# Fitting a minibinder to a RelE/ParE family toxin

A protein surface that mixes oily side chains, charges and exposed backbone poses a chemical problem: a partner must cover the nonpolar parts without burying polar groups unpaired. The target here, a type II toxin-antitoxin system RelE/ParE family toxin from Gammaproteobacteria, presented such a surface. Nothing was made or assayed, and all structures and binding effects are predictions.

Target sequence: MGNQSTTIRITKTFDNTVDSAISHLALYTNEDDVIDRVIALINHFETHVLDNPYIYSRCIELTQLGVASVREFNYDGFRILYEVQKNRDDSLTIEVLLLLLQNQSIQNQLIEHCLLYK

Starting 92-residue minibinder: SLVERAREIVDEVIAEFPEEASRYSEEDLFYFILVVLAIAESNGKSPDDLKVSFDENGNMSVSFGNLEMSYDPDDEEFAEAIKSQAEKLLAQ

Initially, the binder's third strand paired with target N74 and D76, its following loop faced target R58, and its fourth helix lay against target Y54 and I55. All replacements were in the binder, and each design was compared with its parent, the best design up to that point.

## 1. L67A/A81R

L67A/A81R was predicted to impair binding severely. In the parent, strand residue L67 rested against target F73 and Y75, and helix residue A81 against target Y54. The variant could not be placed reliably. Lost nonpolar surface, an oversized arginine, or both may have been responsible.

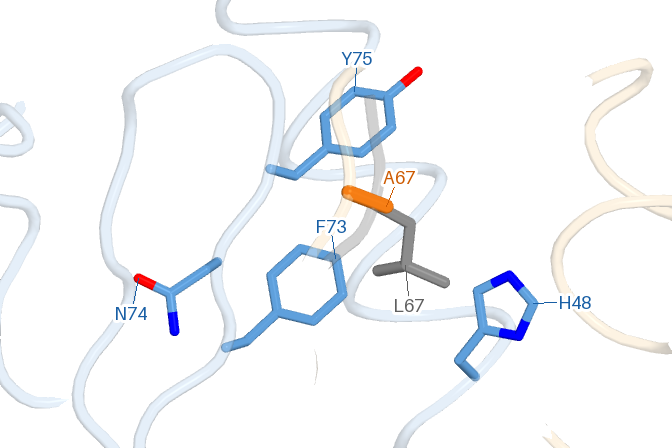
L67A near target F73 and Y75, with the old side chain gray, the new one orange and target residues blue. Each close-up shows one of several predicted models, with close polar atoms joined by dashes; only those that persist from model to model count as bonds in the text.

## 2. D75W/E77V

With D75W/E77V, the design ranked far lower. Loop residue D75 had formed salt bridges with target R58 and R71, and helix residue E77 with target R71. No dependable binding geometry emerged, plausibly because neither replacement could balance those positive charges.

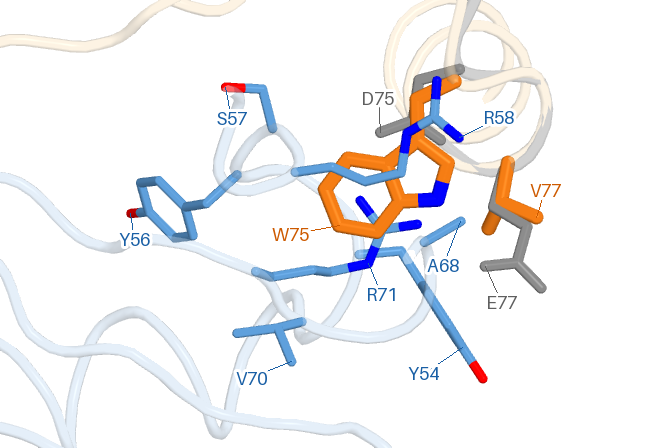
D75W/E77V laid onto the parent's pose, beside target Y54, R58 and R71.

## 3. E77R/F78Y

E77R/F78Y left predicted binding essentially unchanged. Arginine kept the contact with target Y54 but gave up the salt bridge to target R71. In the same helix, tyrosine extended the contact of F78 from target I55 to Y56 and S57. Gain and loss may have cancelled.

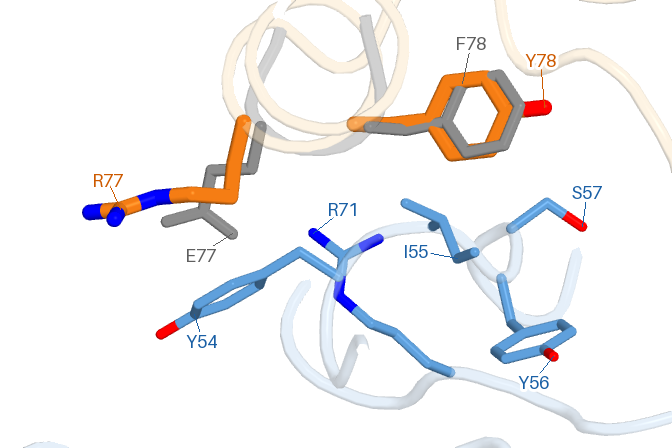
E77R/F78Y with target Y54, I55, Y56, S57 and R71.

## 4. A81G

A81G was expected to be a weaker binder. The methyl group against target Y54 disappeared, although a backbone hydrogen bond to target N52 appeared, and binder I39 and N43 reached target H48 and H44, respectively. These gains apparently did not repay the lost packing or glycine's tendency to loosen a helix.

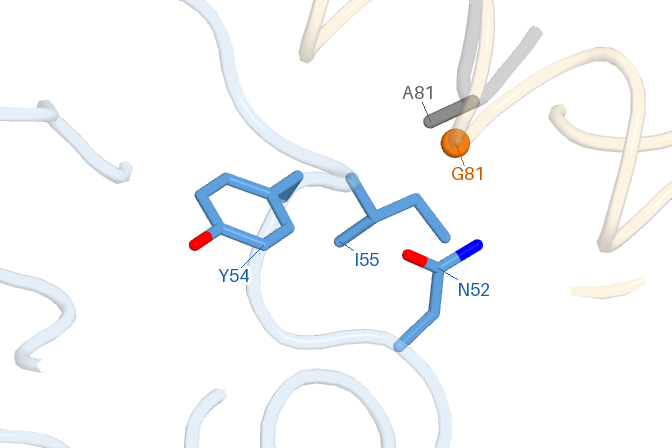
A81G beside target N52, Y54 and I55.

## 5. D72F/D75Y

Predicted binding was sharply reduced by D72F/D75Y. Both loop aspartates had paired with target R58, and D75 also with target R71. The model found no convincing complex, suggesting that aromatic rings were poor substitutes for these carboxylates.

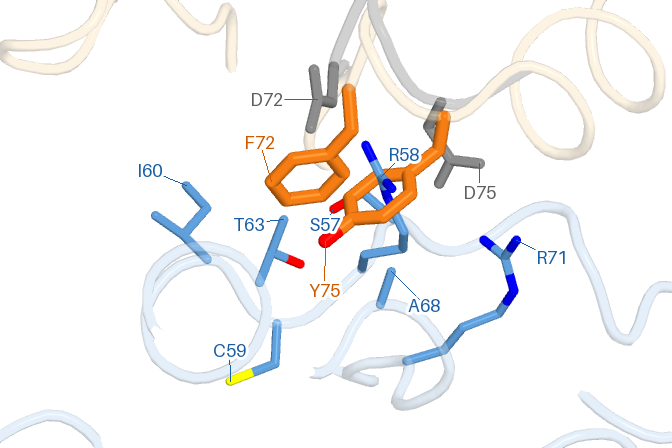
D72F/D75Y laid onto the parent's pose, near target R58, I60 and R71.

## 6. L67Y/E68S

L67Y/E68S ranked about level with the parent. Tyrosine met target F73 and Y75 as leucine had, so a ring seemed to fit there. Serine only grazed target N74, where E68 had made a backbone hydrogen bond, while binder A81 gained contact with target I55.

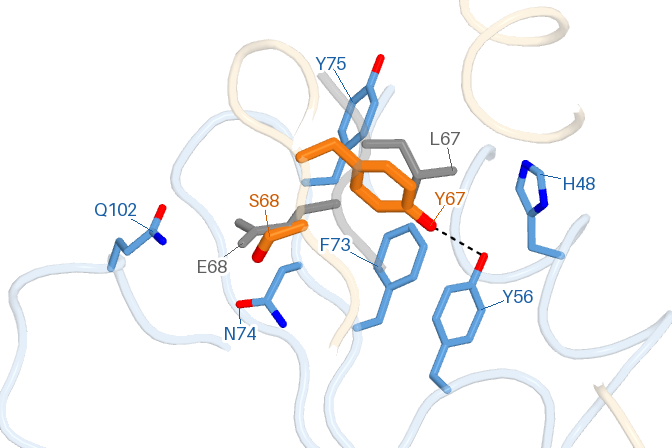
L67Y/E68S with target F73, N74 and Y75.

## 7. E68D

E68D was predicted to improve binding and became the parent. The shorter acid preserved the backbone pairing with target N74. Binder S70 gained a hydrogen bond involving backbone with target S57, while binder L67 lost touch with target F73. A small adjustment of the strand may explain the benefit.

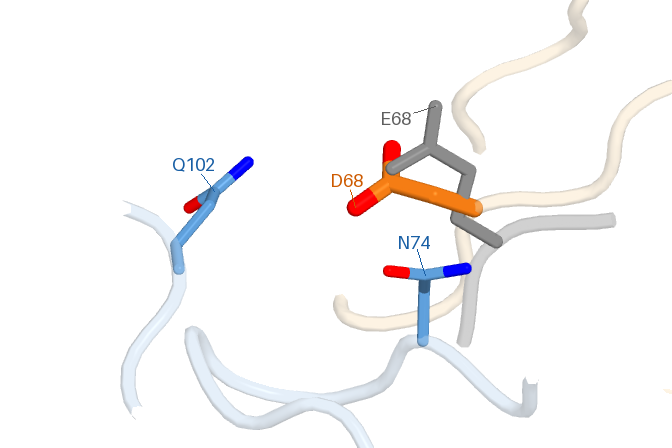
E68D beside target N74 and Q102.

## 8. M69W/D75Q

M69W/D75Q was expected to be a much weaker binder. Strand residue M69 had lain against target Y56, and D75 had paired with target R58 and R71. The variant's position was uncertain. Tryptophan may have been too bulky, and glutamine offered no charge.

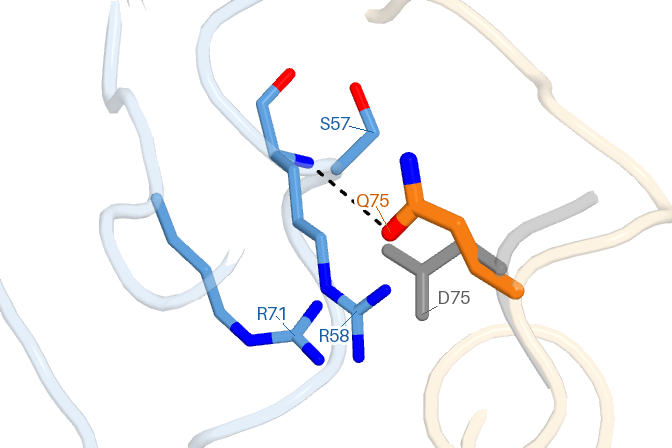
D75Q near target S57, R58 and R71.

## 9. K45F/F78Q

K45F/F78Q ranked higher, and both replacements were carried forward. Loop position 45 had no persistent target contact before or after. Glutamine at 78 still touched target I55 and S57, left Y56, and added a hydrogen bond to the I55 backbone. Satisfying that backbone probably helped, though neither replacement was tried alone. Binder L67 and M69 regained target F73 and I55, respectively, while binder V35 and S70 lost their contacts with target I55 and S57.

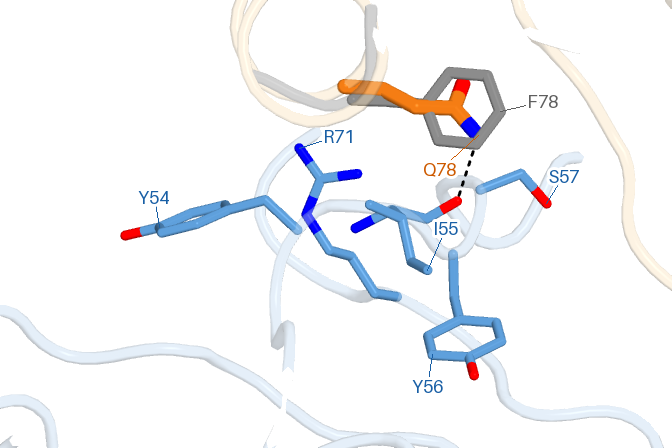
F78Q with target I55, Y56 and S57.

## 10. D72H/D75M

For D72H/D75M, predicted binding was greatly reduced. Histidine touched target S57 and I60, and methionine lay along target S57, R58 and R71, but the salt bridges of both aspartates were gone. Contact alone apparently could not replace charge pairing.

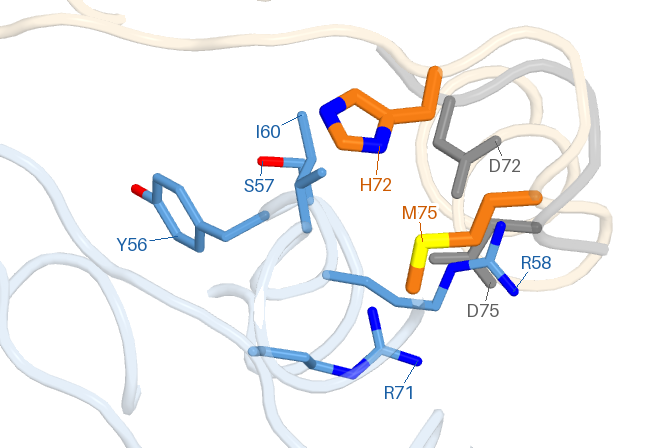
D72H/D75M among target S57, R58, I60 and R71.

## 11. D68N/Q78D

D68N/Q78D ranked far below the parent. D68 had bonded to the target N74 backbone and, in this parent, to target Q102, while Q78 had bonded to the target I55 backbone. No reliable complex was obtained. Aspartate is shorter than glutamine and cannot donate a side-chain hydrogen bond when ionized, which may have contributed.

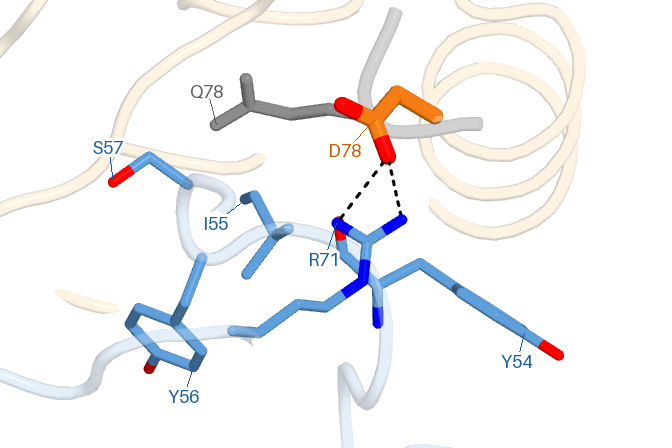
Q78D near target Y54, I55 and S57.

## 12. E77R/A81L

E77R/A81L was predicted to impair binding markedly. Arginine again forfeited the salt bridge to target R71. Leucine added target N52 to alanine's contacts with Y54 and I55, but binder I82 came away from target I55. The larger side chain may have wedged the helix outward.

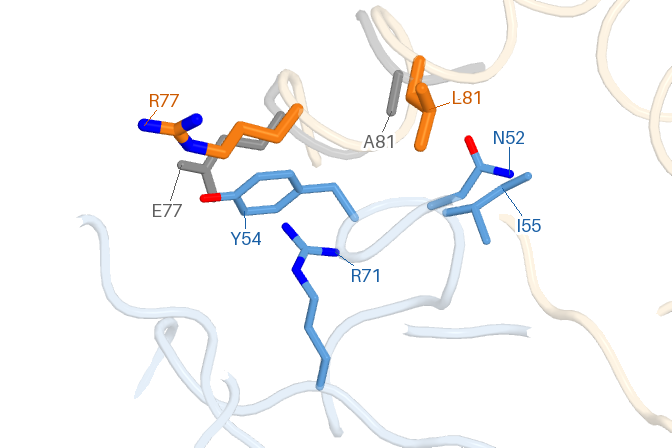
E77R/A81L with target N52, Y54, I55 and R71.

## 13. D75E/E77A

D75E/E77A ranked lower. Glutamate at 75 retained the salt bridges to target R58 and R71, whereas alanine at 77 lost its predecessor's bridge and scarcely reached target Y54. Binder A81 and I82 also left target I55, although V35 returned to it. A less firmly seated helix seemed the likelier cause.

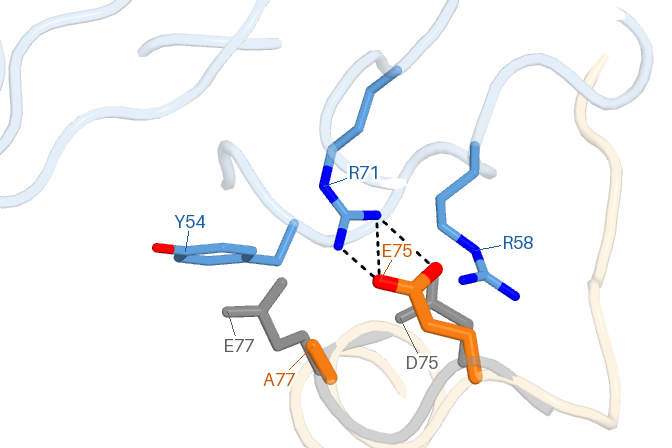
D75E/E77A beside target Y54, R58 and R71.

## 14. N57S/D68K

N57S/D68K was expected to be a stronger binder and became the parent. Binder loop position 57 exchanged a hydrogen bond to target Q64 for contact with target I60. Lysine at 68 lost the bond to target Q102 but kept the backbone pairing with target N74, which needs no particular side-chain charge. These contacts did not readily explain the gain.

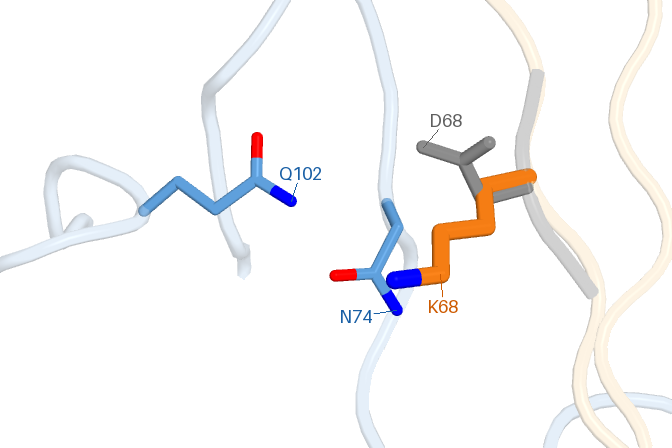
D68K beside target N74 and Q102.

## 15. D74K/E77R

Predicted binding was reduced with D74K/E77R. Loop position 74 only brushed target R58 in either form. Arginine at 77 hydrogen-bonded to target Y54 but lacked the salt bridge to target R71. Reversing these charges near the target's arginines was probably unfavorable.

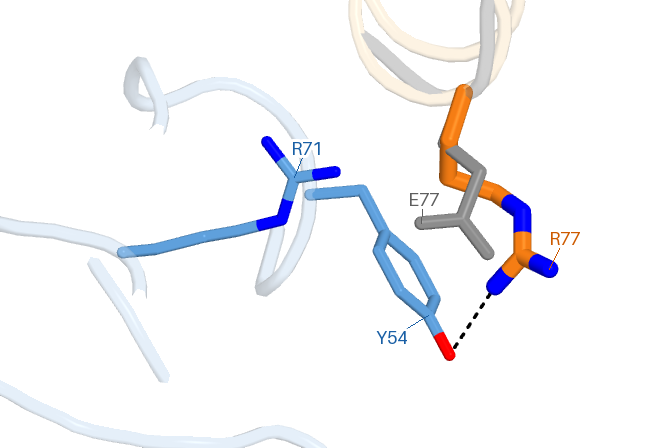
E77R with target Y54 and R71.

## 16. V52A/N66L

V52A/N66L ranked below the parent. Position 52, in the binder's first strand, had no lasting target contact with either residue. Leucine at loop position 66 kept asparagine's contacts with target Y75 and D76, including the backbone bond to D76. The contacts offered no explanation.

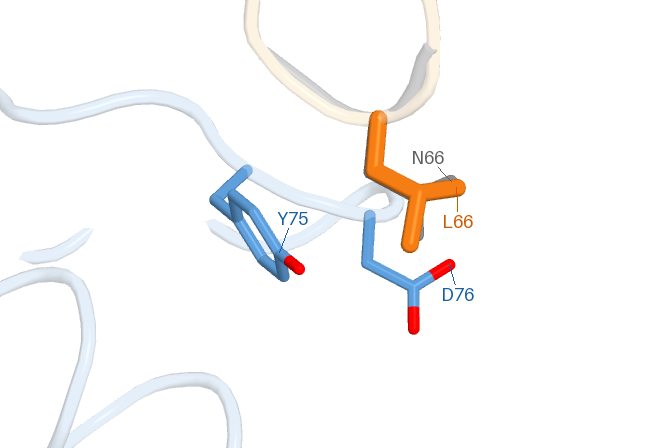
N66L near target Y75 and D76.

## 17. N66L

N66L alone left predicted binding about the same, and the parent was retained. The contacts with target Y75 and D76 again persisted. This implicated V52A in the preceding loss, perhaps through poorer packing within the binder.

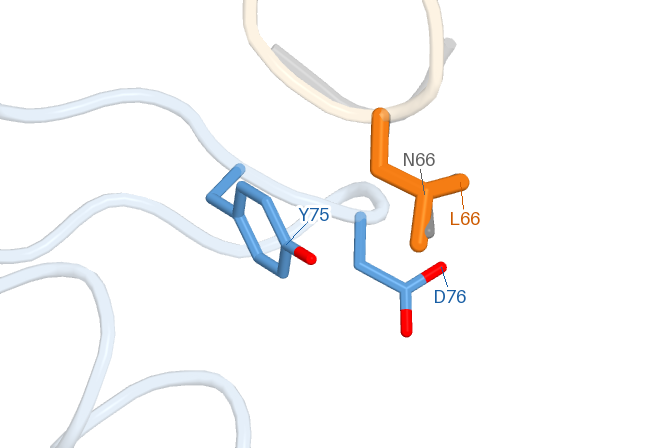
N66L beside target Y75 and D76.

## 18. K68Q/M69N

K68Q/M69N was predicted to impair binding. Glutamine kept the pairing with target N74 and added a hydrogen bond to target Q102. Asparagine still touched target Y56, but traded methionine's packing against target I55 for bonds to the backbone of I55 and S57. The new bonds may not have offset the loss of nonpolar cover.

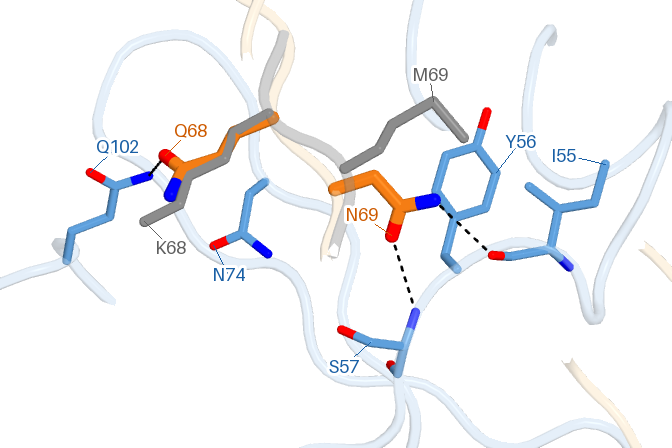
K68Q/M69N with target I55, Y56, S57, N74 and Q102.

## What the predictions favor

Design 14 was the best overall, carrying K45F/N57S/E68K/F78Q relative to the start. It ranked far higher than the starting design, and its interface was modelled with confidence.

Final sequence: SLVERAREIVDEVIAEFPEEASRYSEEDLFYFILVVLAIAESNGFSPDDLKVSFDESGNMSVSFGNLKMSYDPDDEEQAEAIKSQAEKLLAQ

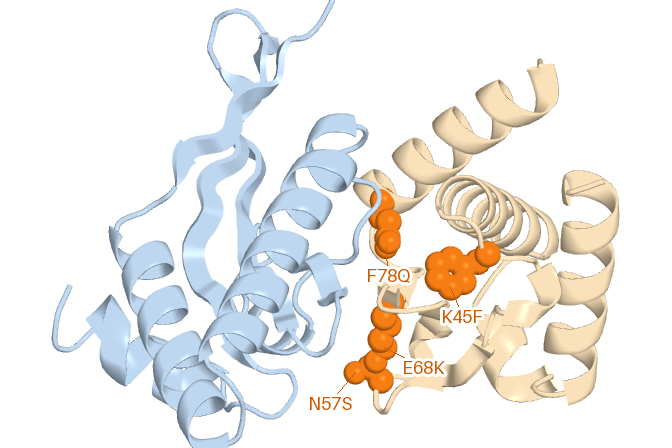
The final complex, with the target pale blue, the binder pale orange and side chains that differ from the start as orange spheres.

The predictions favored acidic side chains at binder positions 72, 75 and 77, facing target R58 and R71. Every design that removed the charge at 75 ranked far lower, although each also carried another replacement. Along the strand, backbone pairing from 66 and 68 to target D76 and N74 accepted varied side chains. Position 67 accommodated leucine or tyrosine against target F73 and Y75, and methionine remained preferred at 69, over target I55 and Y56.

In the helix, the favored combination was glutamine at 78, bonding to the target I55 backbone, and alanine at 81, against target Y54. The predictions argued against stripping the loop's acids, putting glycine or a bulky residue at 81, and trimming binder V52. Extra contacts or hydrogen bonds were not, by themselves, a sign of stronger predicted binding.